# Antibody recognition of a Steinernema adenylate kinase homolog

The target is the adenylate kinase isoenzyme 6 homolog of the nematode Steinernema. Its site is mostly helical, with hydrophobic side chains set among charged ones. The binder is an antibody Fv. Nothing here is measured: every structure and outcome comes from computational prediction.

Target sequence: MASPRQCPNILITGTPGTGKSSLLDMLKMDHPELRSIDINDEAEVNGCYAEFDERRNCKVIDDDLLIDAIDDRMSEEEGGYVIDYHATSFFPERYFDIIVVLRTDNTLLFDRLTARGYSAEKIRENVECEIFGTIADEVKEYYPNGRILEVESNTLDDCRRTVATLGEFITKWPQVPATL

Starting Fv: VH: EVQLVESGPALVKPTQTLTLTCSFSGFSLSTGVIFISWIRQPPGKALEWLALILALGDQSYITYSSSLKTRLTISKDTSKSQVVLTMTNMDPVDTATYYCARGVYNRGQKPRLADLWGRGTLVTVSS VL: QPVLTQPPSASGTPGQRVTISCSGSSSKFRLLQVSWYQQVPGTAPKLLIYGNDQRASGVPDRFSGSKSATSASLAISGLQSEDEADYYCAATDISDGITLVFGGGTKLTVL

Folding the sequences together gives this model.
């Protein structure tokens, strides 16, 4: 990259229930200079919705409106933005210096989604998505030149190890290996 | 030793219900990411997938072949290391070797839905 | 379920490279994950390739898989006499649940 950001921008992604928000919380505790963007809050505040999905009982985000709302921040030279979100295909590749993909065992994911009160259909869809590594495949397709870190996210210790790895990346930035 | 063994009747009359048992050893459904599938092969013909089961704790994730789903039931008994397939209303065209197969999901890799196969059991439906 | 079409037969001489094709009947094929199985007559099938291009454990690197939006291929380089077998492609689709559909099979003869 010809002119790297001062602090890296980070995408935390994975199937719902893989612990994205827990990782984000821990990472911000160790690195309070990082600035998170909550995609759902942005969509609510800026009206970035296309429609309501009756089957999943949720609002559907309008990709173009969301990008319009966050593009200035994601383009800042200072950087240091962190997004946790399960959908990956609509973010421009230039937004992120590293993409973290969380992976969770099938039974544990099922239990977590059940505890969240997801419908049987939504649980089935998300467990299938995790079994086939759909998010990881999408990230490789949409971020072909990106730094991709695929990690386990089953336990608190898994989360701590990932925070430590990201901490080293942040500390060494921009003088990190071309590939991880 | 990791293996799967199919058992059931060698001969079934038309309209009867077939019950097949897959007994396995060297792994457990409760350890997380094991799929068990049933696949059949009529003599001299192609393989045909029938059903799949994955244990999710005490619950199960199950899928069936769309063309046969009204005739099929798959279940597990984790304590016995068994998976059972039931197929109703048998017909001479259902004569085939029936296999059970194991699939495995490893973190960071695509699922392998049939990486280890039983030897198969021939079921003949009389004419 | 999608229909997977394979040629009924293929042949090659020892040392040659042979490809076996597998094509889908619908646009859904681009979404499917393809696997390949080898079946020596009288035995159960053996997994060779999964996830379009991943070799199963213990499979020699002369076996390889590839996939496009409309077709998949199994390539066997350095053909050997023990490669004579039936070869099946199979597709996995998660859009309607995890399912597996087999092609009709290809009989490979080593001349």
């Amino acid at each position: 990259m010809a002119s790297p950001r001062q602090c890296p921008n980070i995408l935390i992604t994975g199937t719902p229930g893989t612990g994205k928000s827990s990782l984000l919380d821990m990472l911000k505790m160790d690195h309070p200079e990082l600035r998170s963007i909550d995609i759902n809050d942005e969509a609510e505040v800026n009206g970035c919705y296309a429609e309501f999905d009756e089957r999943r009982n949720c609002k559907v985000i309008d990709d173009d409106l969301l990008i319009d709302a966050i593009d200035d921040r994601m383009s800042e030279e200072e950087g240091g933005y962190v997004i946790d979100y399960h959908a990956t295909s609509f973010f421009p590749e230039r937004y992120f210096d590293i993409i973290v993909v969380l992976r969770t065992d099938n039974t544990l994911l099922f239990d977590r989604l059940t505890a969240r009160g997801y419908s049987a259909e939504k649980i089935r869809e998300n467990v299938e998505c995790e079994i086939f590594g759909t998010i990881a495949d999408e990230v490789k397709e949409y971020y072909p030149n990106g730094r991709i870190l695929e990690v386990e996210s089953n336990t608190l210790d898994d989360c701590r190890r990932t925070v430590a790895t990201l901490g080293e990346f942040i500390t060494k930035w921009p003088q990190v290996p071309a590939t991880l | 030793e990791v293996q799967l063994v199919e058992s059931g009747p060698a001969l079934v009359k038309p309209t009867q219900t077939l019950t097949l048992t897959c007994s396995f050893s060297g792994f457990s459904l409760s350890t997380g990411v094991i799929f068990i599938s049933w696949i059949r092969q009529p003599p001299g013909k192609a393989l045909e997938w029938l059903a799949l089961i994955l244990a999710l704790g005490d619950q199960s994730y199950i899928t069936y072949s769309s063309s046969l789903k009204t005739r099929l039931t798959i279940s597990k008994d984790t304590s016995k290391s068994q998976v059972v397939l039931t197929m109703t209303n048998m017909d001479p065209v259902d004569t085939a070797t029936y296999y059970c197969a194991r699939g495995v999901y490893n973190r960071g890799q695509k699922p392998r839905l049939a990486d280890l196969w039983g030897r198969g059991t021939l079921v003949t439906v009389s004419s | 379920q999608p229909v997977l079409t394979q040629p009924p037969s293929a042949s090659g001489t020892p040392g040659q490279r042979v490809t076996i094709s597998c094509s889908g009947s619908s646009s859904k094929f681009r979404l499917l994950q393809v696997s390949w199985y080898q079946q020596v007559p009288g035995t159960a099938p053996k997994l060779l390739i999964y996830g379009n291009d991943q070799r199963a454990s213990g499979v020699p690197d002369r076996f390889s898989g590839s996939k496009s939006a409309t077709s998949a291929s199994l390539a066997i380089s350095g053909l050997q006499s023990e490669d004579e077998a039936d070869y099946y492609c199979a597709a996995t689709d998660i859009s309607d649940g995890i399912t597996l559909v087999f092609g009709g099979g290809t009989k490979l003869t080593v001349l």

Numbering is sequential along each chain, without an antibody scheme. Binder residues are labelled heavy or light, and all others belong to the target. Each trial modifies the current lead, the best design so far, and is compared with it.

## The margins of the site

The first trial, heavy I34T, gives no predicted change in affinity. Neither isoleucine nor the smaller, polar threonine makes steady target contact from this CDR-H1 position. The starting design remains the current lead.

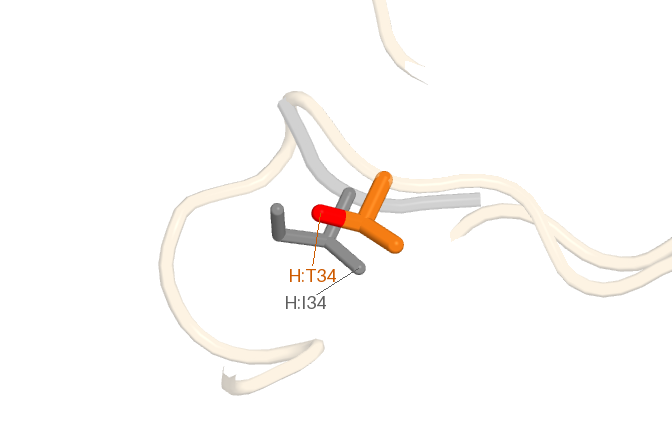
Heavy I34T, with no target residue near enough to draw; close-ups show the old side chain in gray, the new in orange and target residues in blue. Throughout, dashed lines are the polar contacts of just the one model drawn; some don't hold up in repeat predictions, and the text doesn't count them.

With light G97D, the Fv is predicted to bind less tightly. The CDR-L3 glycine only grazes E128, and the variant has no reliable pose. A carboxylate beside E128 may be repelled, or the loop may need glycine's flexibility. The glycine stays.

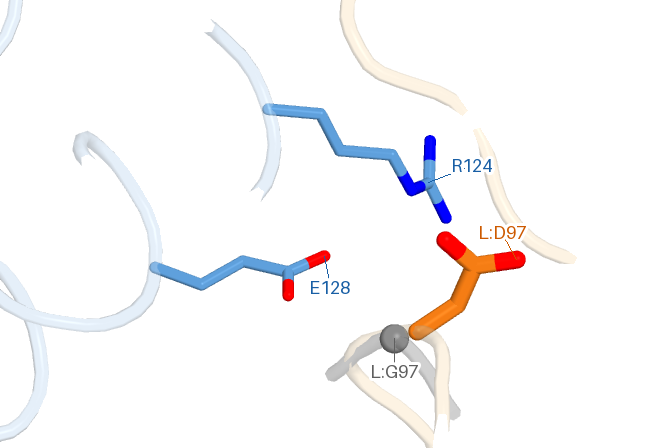
Light G97D near R124 and E128, with the variant overlaid on the earlier pose.

For heavy A55P + light G97W, modelled binding deteriorates. The alanine in CDR-H2 just brushes T107, as the glycine does E128, and the variant cannot be placed with confidence. Proline restricts the backbone and tryptophan demands space, so either could be responsible. Neither is kept.

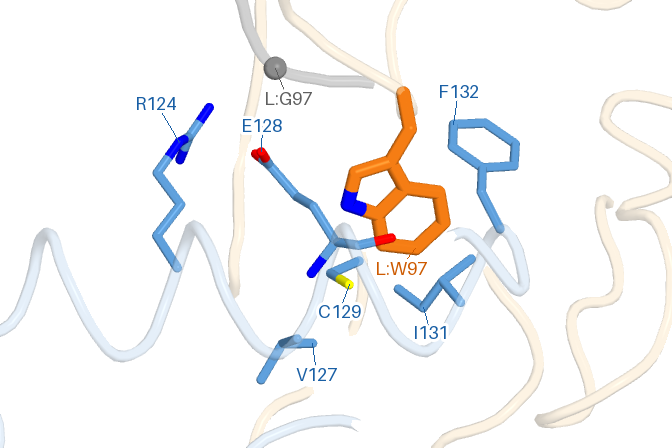
Light G97W overlaid on the earlier pose, with R124, V127, E128, C129, I131 and F132.

## The first two heavy-chain loops

Heavy F35S yields a large predicted gain in binding and becomes the current lead. The CDR-H1 phenylalanine lies against I131, whereas serine has no steady contact. Heavy Y61 now reaches I131, and the heavy G57 backbone hydrogen-bonds to T107. Against that, heavy K110 loses its salt bridge to D137, heavy Y105 loses its hydrogen bond to R103, and heavy R107 leaves E152 and nears the like-charged R103. These mixed changes do not explain the gain, though removing the ring may let the loops settle differently.

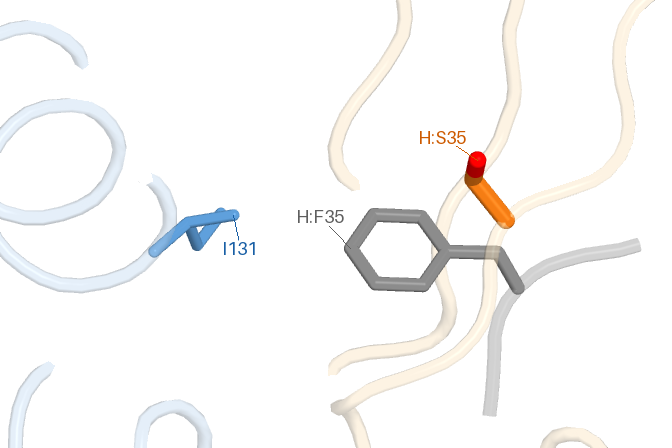
Heavy F35S beside I131.

The effect of heavy S30T is predicted to be weaker binding, and the substitution is dropped. Neither residue touches the target steadily, so contacts offer no explanation for the cost of one methyl group in CDR-H1.

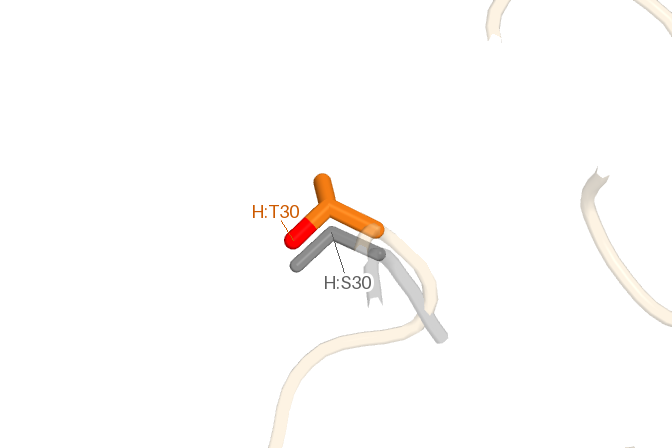
Heavy S30T, with no target residue within drawing range.

Under heavy L56I, the modelled interaction is strongly disfavoured. Leucine in CDR-H2 nestles against N106, F110 and V127, while the variant has no dependable pose. Isoleucine is equally large but branches nearer the backbone, which suggests that shape matters here. Leucine stays.

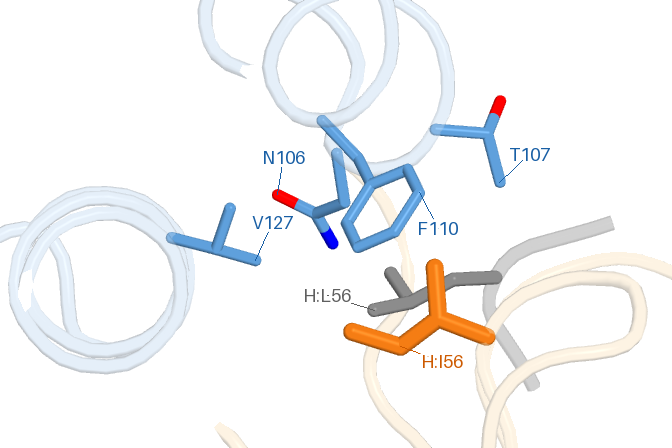
Heavy L56I among N106, T107, F110 and V127.

## The central loops

Light T92V + light I98T improves predicted affinity, and both substitutions enter the current lead. In CDR-L3, light V92 retains threonine's contact with F132 while replacing a hydroxyl with a methyl. Light I98 rests on E128, I131 and F132; threonine keeps F132 and hydrogen-bonds to E128, with a backbone bond as well. Heavy-chain contacts also shift: heavy V33, Y61 and Y105 gain packing, while heavy L56 leaves V127 and backbone bonds to N106 and T107 disappear. The pair plausibly matches polar to polar and nonpolar to nonpolar, but neither substitution can be credited alone.

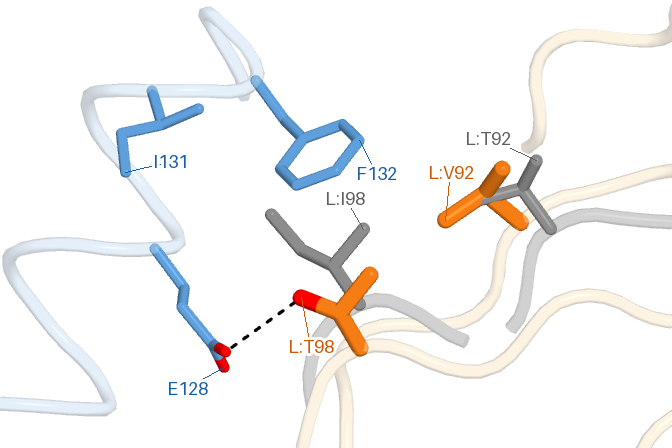
Light T92V + light I98T with E128, I131 and F132.

With heavy R107P, the Fv is expected to bind about as tightly. The CDR-H3 arginine forms salt bridges with D105 and E152, whereas proline makes no steady contact, and heavy L56 also loses touch with T107. The bridges may contribute little overall, as often happens when water competes for charged groups. Arginine is retained.

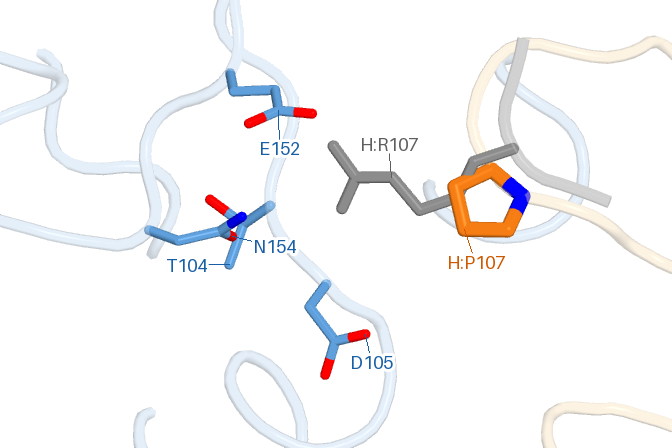
Heavy R107P near T104, D105, E152 and N154.

When heavy L56I is tried on this newer lead, computed binding declines. Leucine covers N106, T107 and F110, but isoleucine contacts I131 instead, and heavy L54 loses its contact there. Light Q33 gains a hydrogen bond to the F132 backbone. Leucine, which is kept, seems the better shape for the patch around F110.

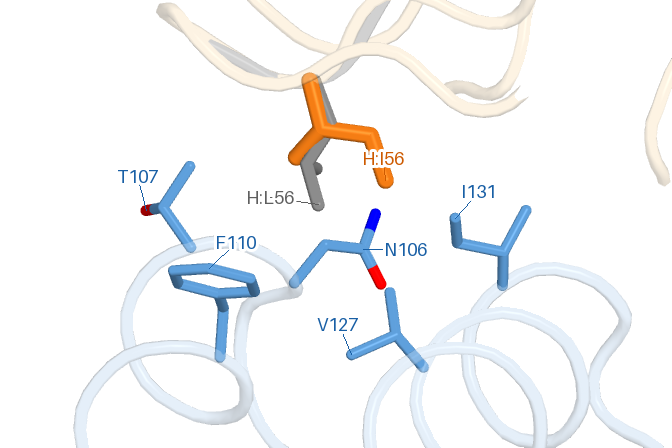
Heavy L56I with N106, T107, F110, V127 and I131.

## The surroundings of target F132

For heavy S35F, the predicted result is a gain in binding, making it the current lead. Serine has no steady contact, and the restored phenylalanine meets F132 rather than its original partner, I131. Heavy P111 picks up I131 and light Q33 bonds to the F132 backbone, while heavy V33 and L56 release N106 and heavy L54 releases I131. Opposite substitutions have thus each helped in different backgrounds. The altered CDR-L3 may allow a fit in which the two aromatic rings pack well.

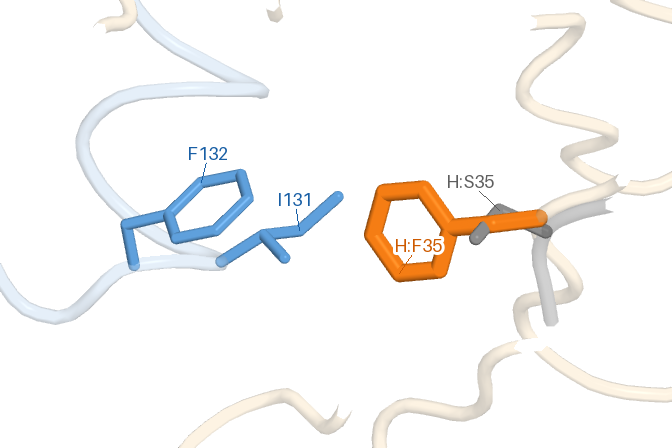
Heavy S35F beside I131 and F132.

Light T98D is expected to make binding much weaker and is discarded. Threonine hydrogen-bonds to E128 and touches F132; with aspartate, no trustworthy pose emerges. A likely reason is that aspartate sets a negative charge against E128 and offers neither a hydroxyl donor nor a methyl for the ring.

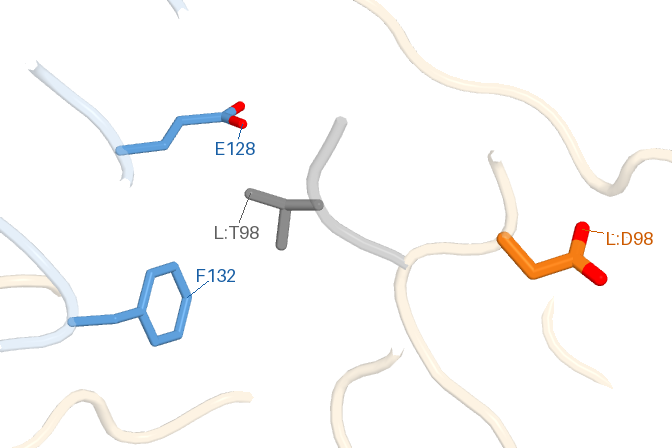
Light T98D overlaid on the earlier pose, next to E128 and F132.

Under heavy I34T, now tested on the current lead, the predicted interaction is essentially unaffected. Again, neither side chain engages the target steadily. Isoleucine remains.

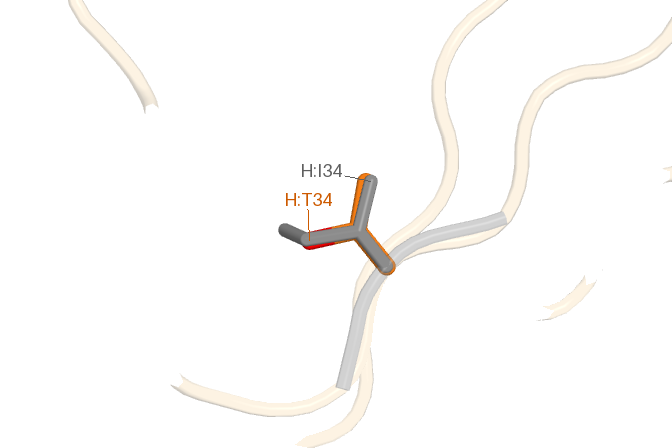
Heavy I34T, with no target residue close enough to show.

Light I94Y lowers predicted affinity. Isoleucine in CDR-L3 sits against C129 and F132. Tyrosine keeps F132 and both touches and hydrogen-bonds to T134, but gives up C129. The compact aliphatic fit appears to be worth more than the added bond, and isoleucine stays.

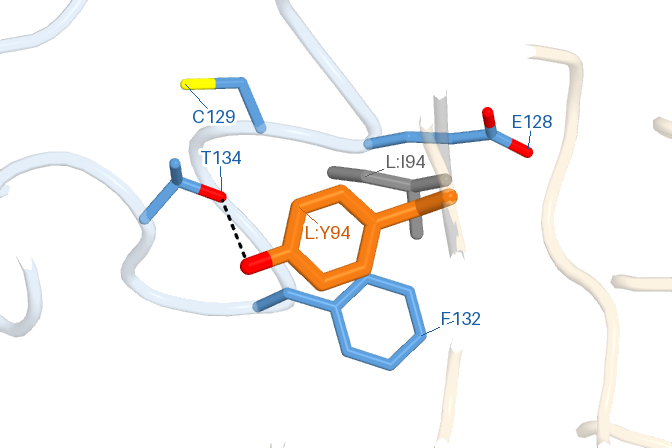
Light I94Y with E128, C129, F132 and T134.

With heavy L113M, modelled binding is about as tight as before. Both hydrophobic side chains reach F132 from CDR-H3, suggesting some tolerance of shape on this side of the ring. Leucine is kept.

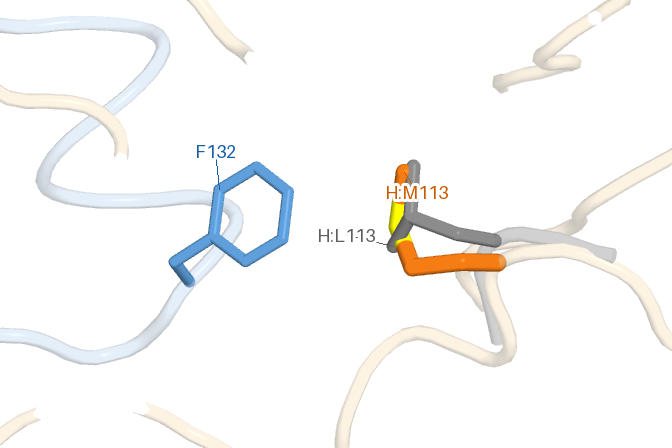
Heavy L113M beside F132.

## The CDR1 loops

For heavy V33G, predicted binding deteriorates sharply. Valine only skims N106 and I131, yet the variant has no convincing pose. Such light contact hardly explains the loss; glycine may instead loosen CDR-H1 or remove internal packing. Valine stays.

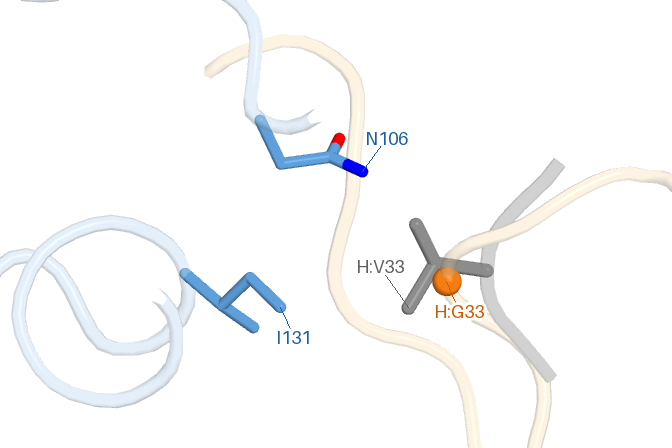
Heavy V33G overlaid on the earlier pose, near N106 and I131.

Light V34I gives predicted binding on a par with the current lead. Neither residue makes steady target contact from CDR-L1, and the extra carbon is not adopted.

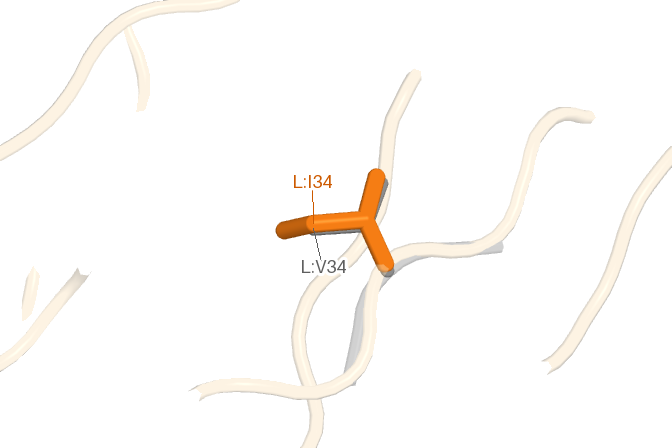
Light V34I, with no target residue near enough to draw.

## The interface as a whole

The best design is the lead produced by heavy S35F. Because that substitution reverses heavy F35S, it differs from the start only by light T92V + light I98T. Its predicted binding is far better, and its interface is modelled with confidence.

Final Fv: VH: EVQLVESGPALVKPTQTLTLTCSFSGFSLSTGVIFISWIRQPPGKALEWLALILALGDQSYITYSSSLKTRLTISKDTSKSQVVLTMTNMDPVDTATYYCARGVYNRGQKPRLADLWGRGTLVTVSS VL: QPVLTQPPSASGTPGQRVTISCSGSSSKFRLLQVSWYQQVPGTAPKLLIYGNDQRASGVPDRFSGSKSATSASLAISGLQSEDEADYYCAAVDISDGTTLVFGGGTKLTVL

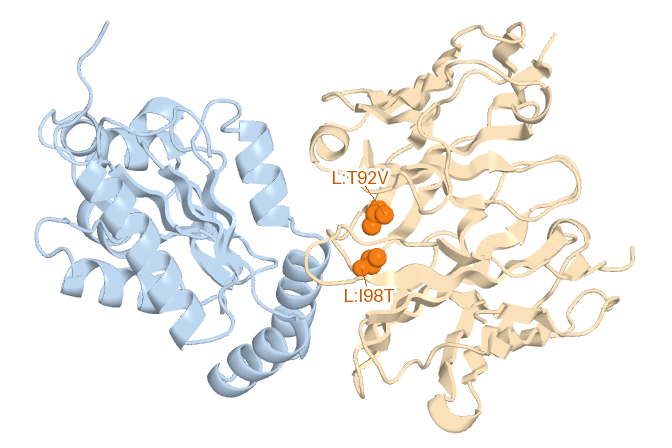
The final complex, with the target in pale blue, the binder in pale orange and side chains that differ from the start as orange spheres.

The predictions favour a hydrophobic enclosure around F132, built from heavy F35, P111 and L113 and light V92, I94 and T98, with heavy Y105 and P111 covering I131. They prefer isoleucine to tyrosine at light 94, while accepting leucine or methionine at heavy 113. The ring at heavy 35 is favoured with the revised CDR-L3, where it meets F132. Light 98 appears to suit a small, neutral hydrogen-bond donor facing E128, tested alongside valine at light 92.

Around this core, heavy Q59 covers F110 and heavy Y61 covers R124 and V127. Light R30, L31 and Q33 engage the stretch from D137 to Y142, including a salt bridge from light R30 to E141. These positions are untested, whereas the salt bridges of heavy R107 look dispensable in the one background examined.

The predictions argue against acidic side chains near E128, at light 97 or 98, and against isoleucine in place of heavy L56. They also favour keeping heavy S30, heavy V33 and light G97, where little or no target contact does not mean freedom to substitute.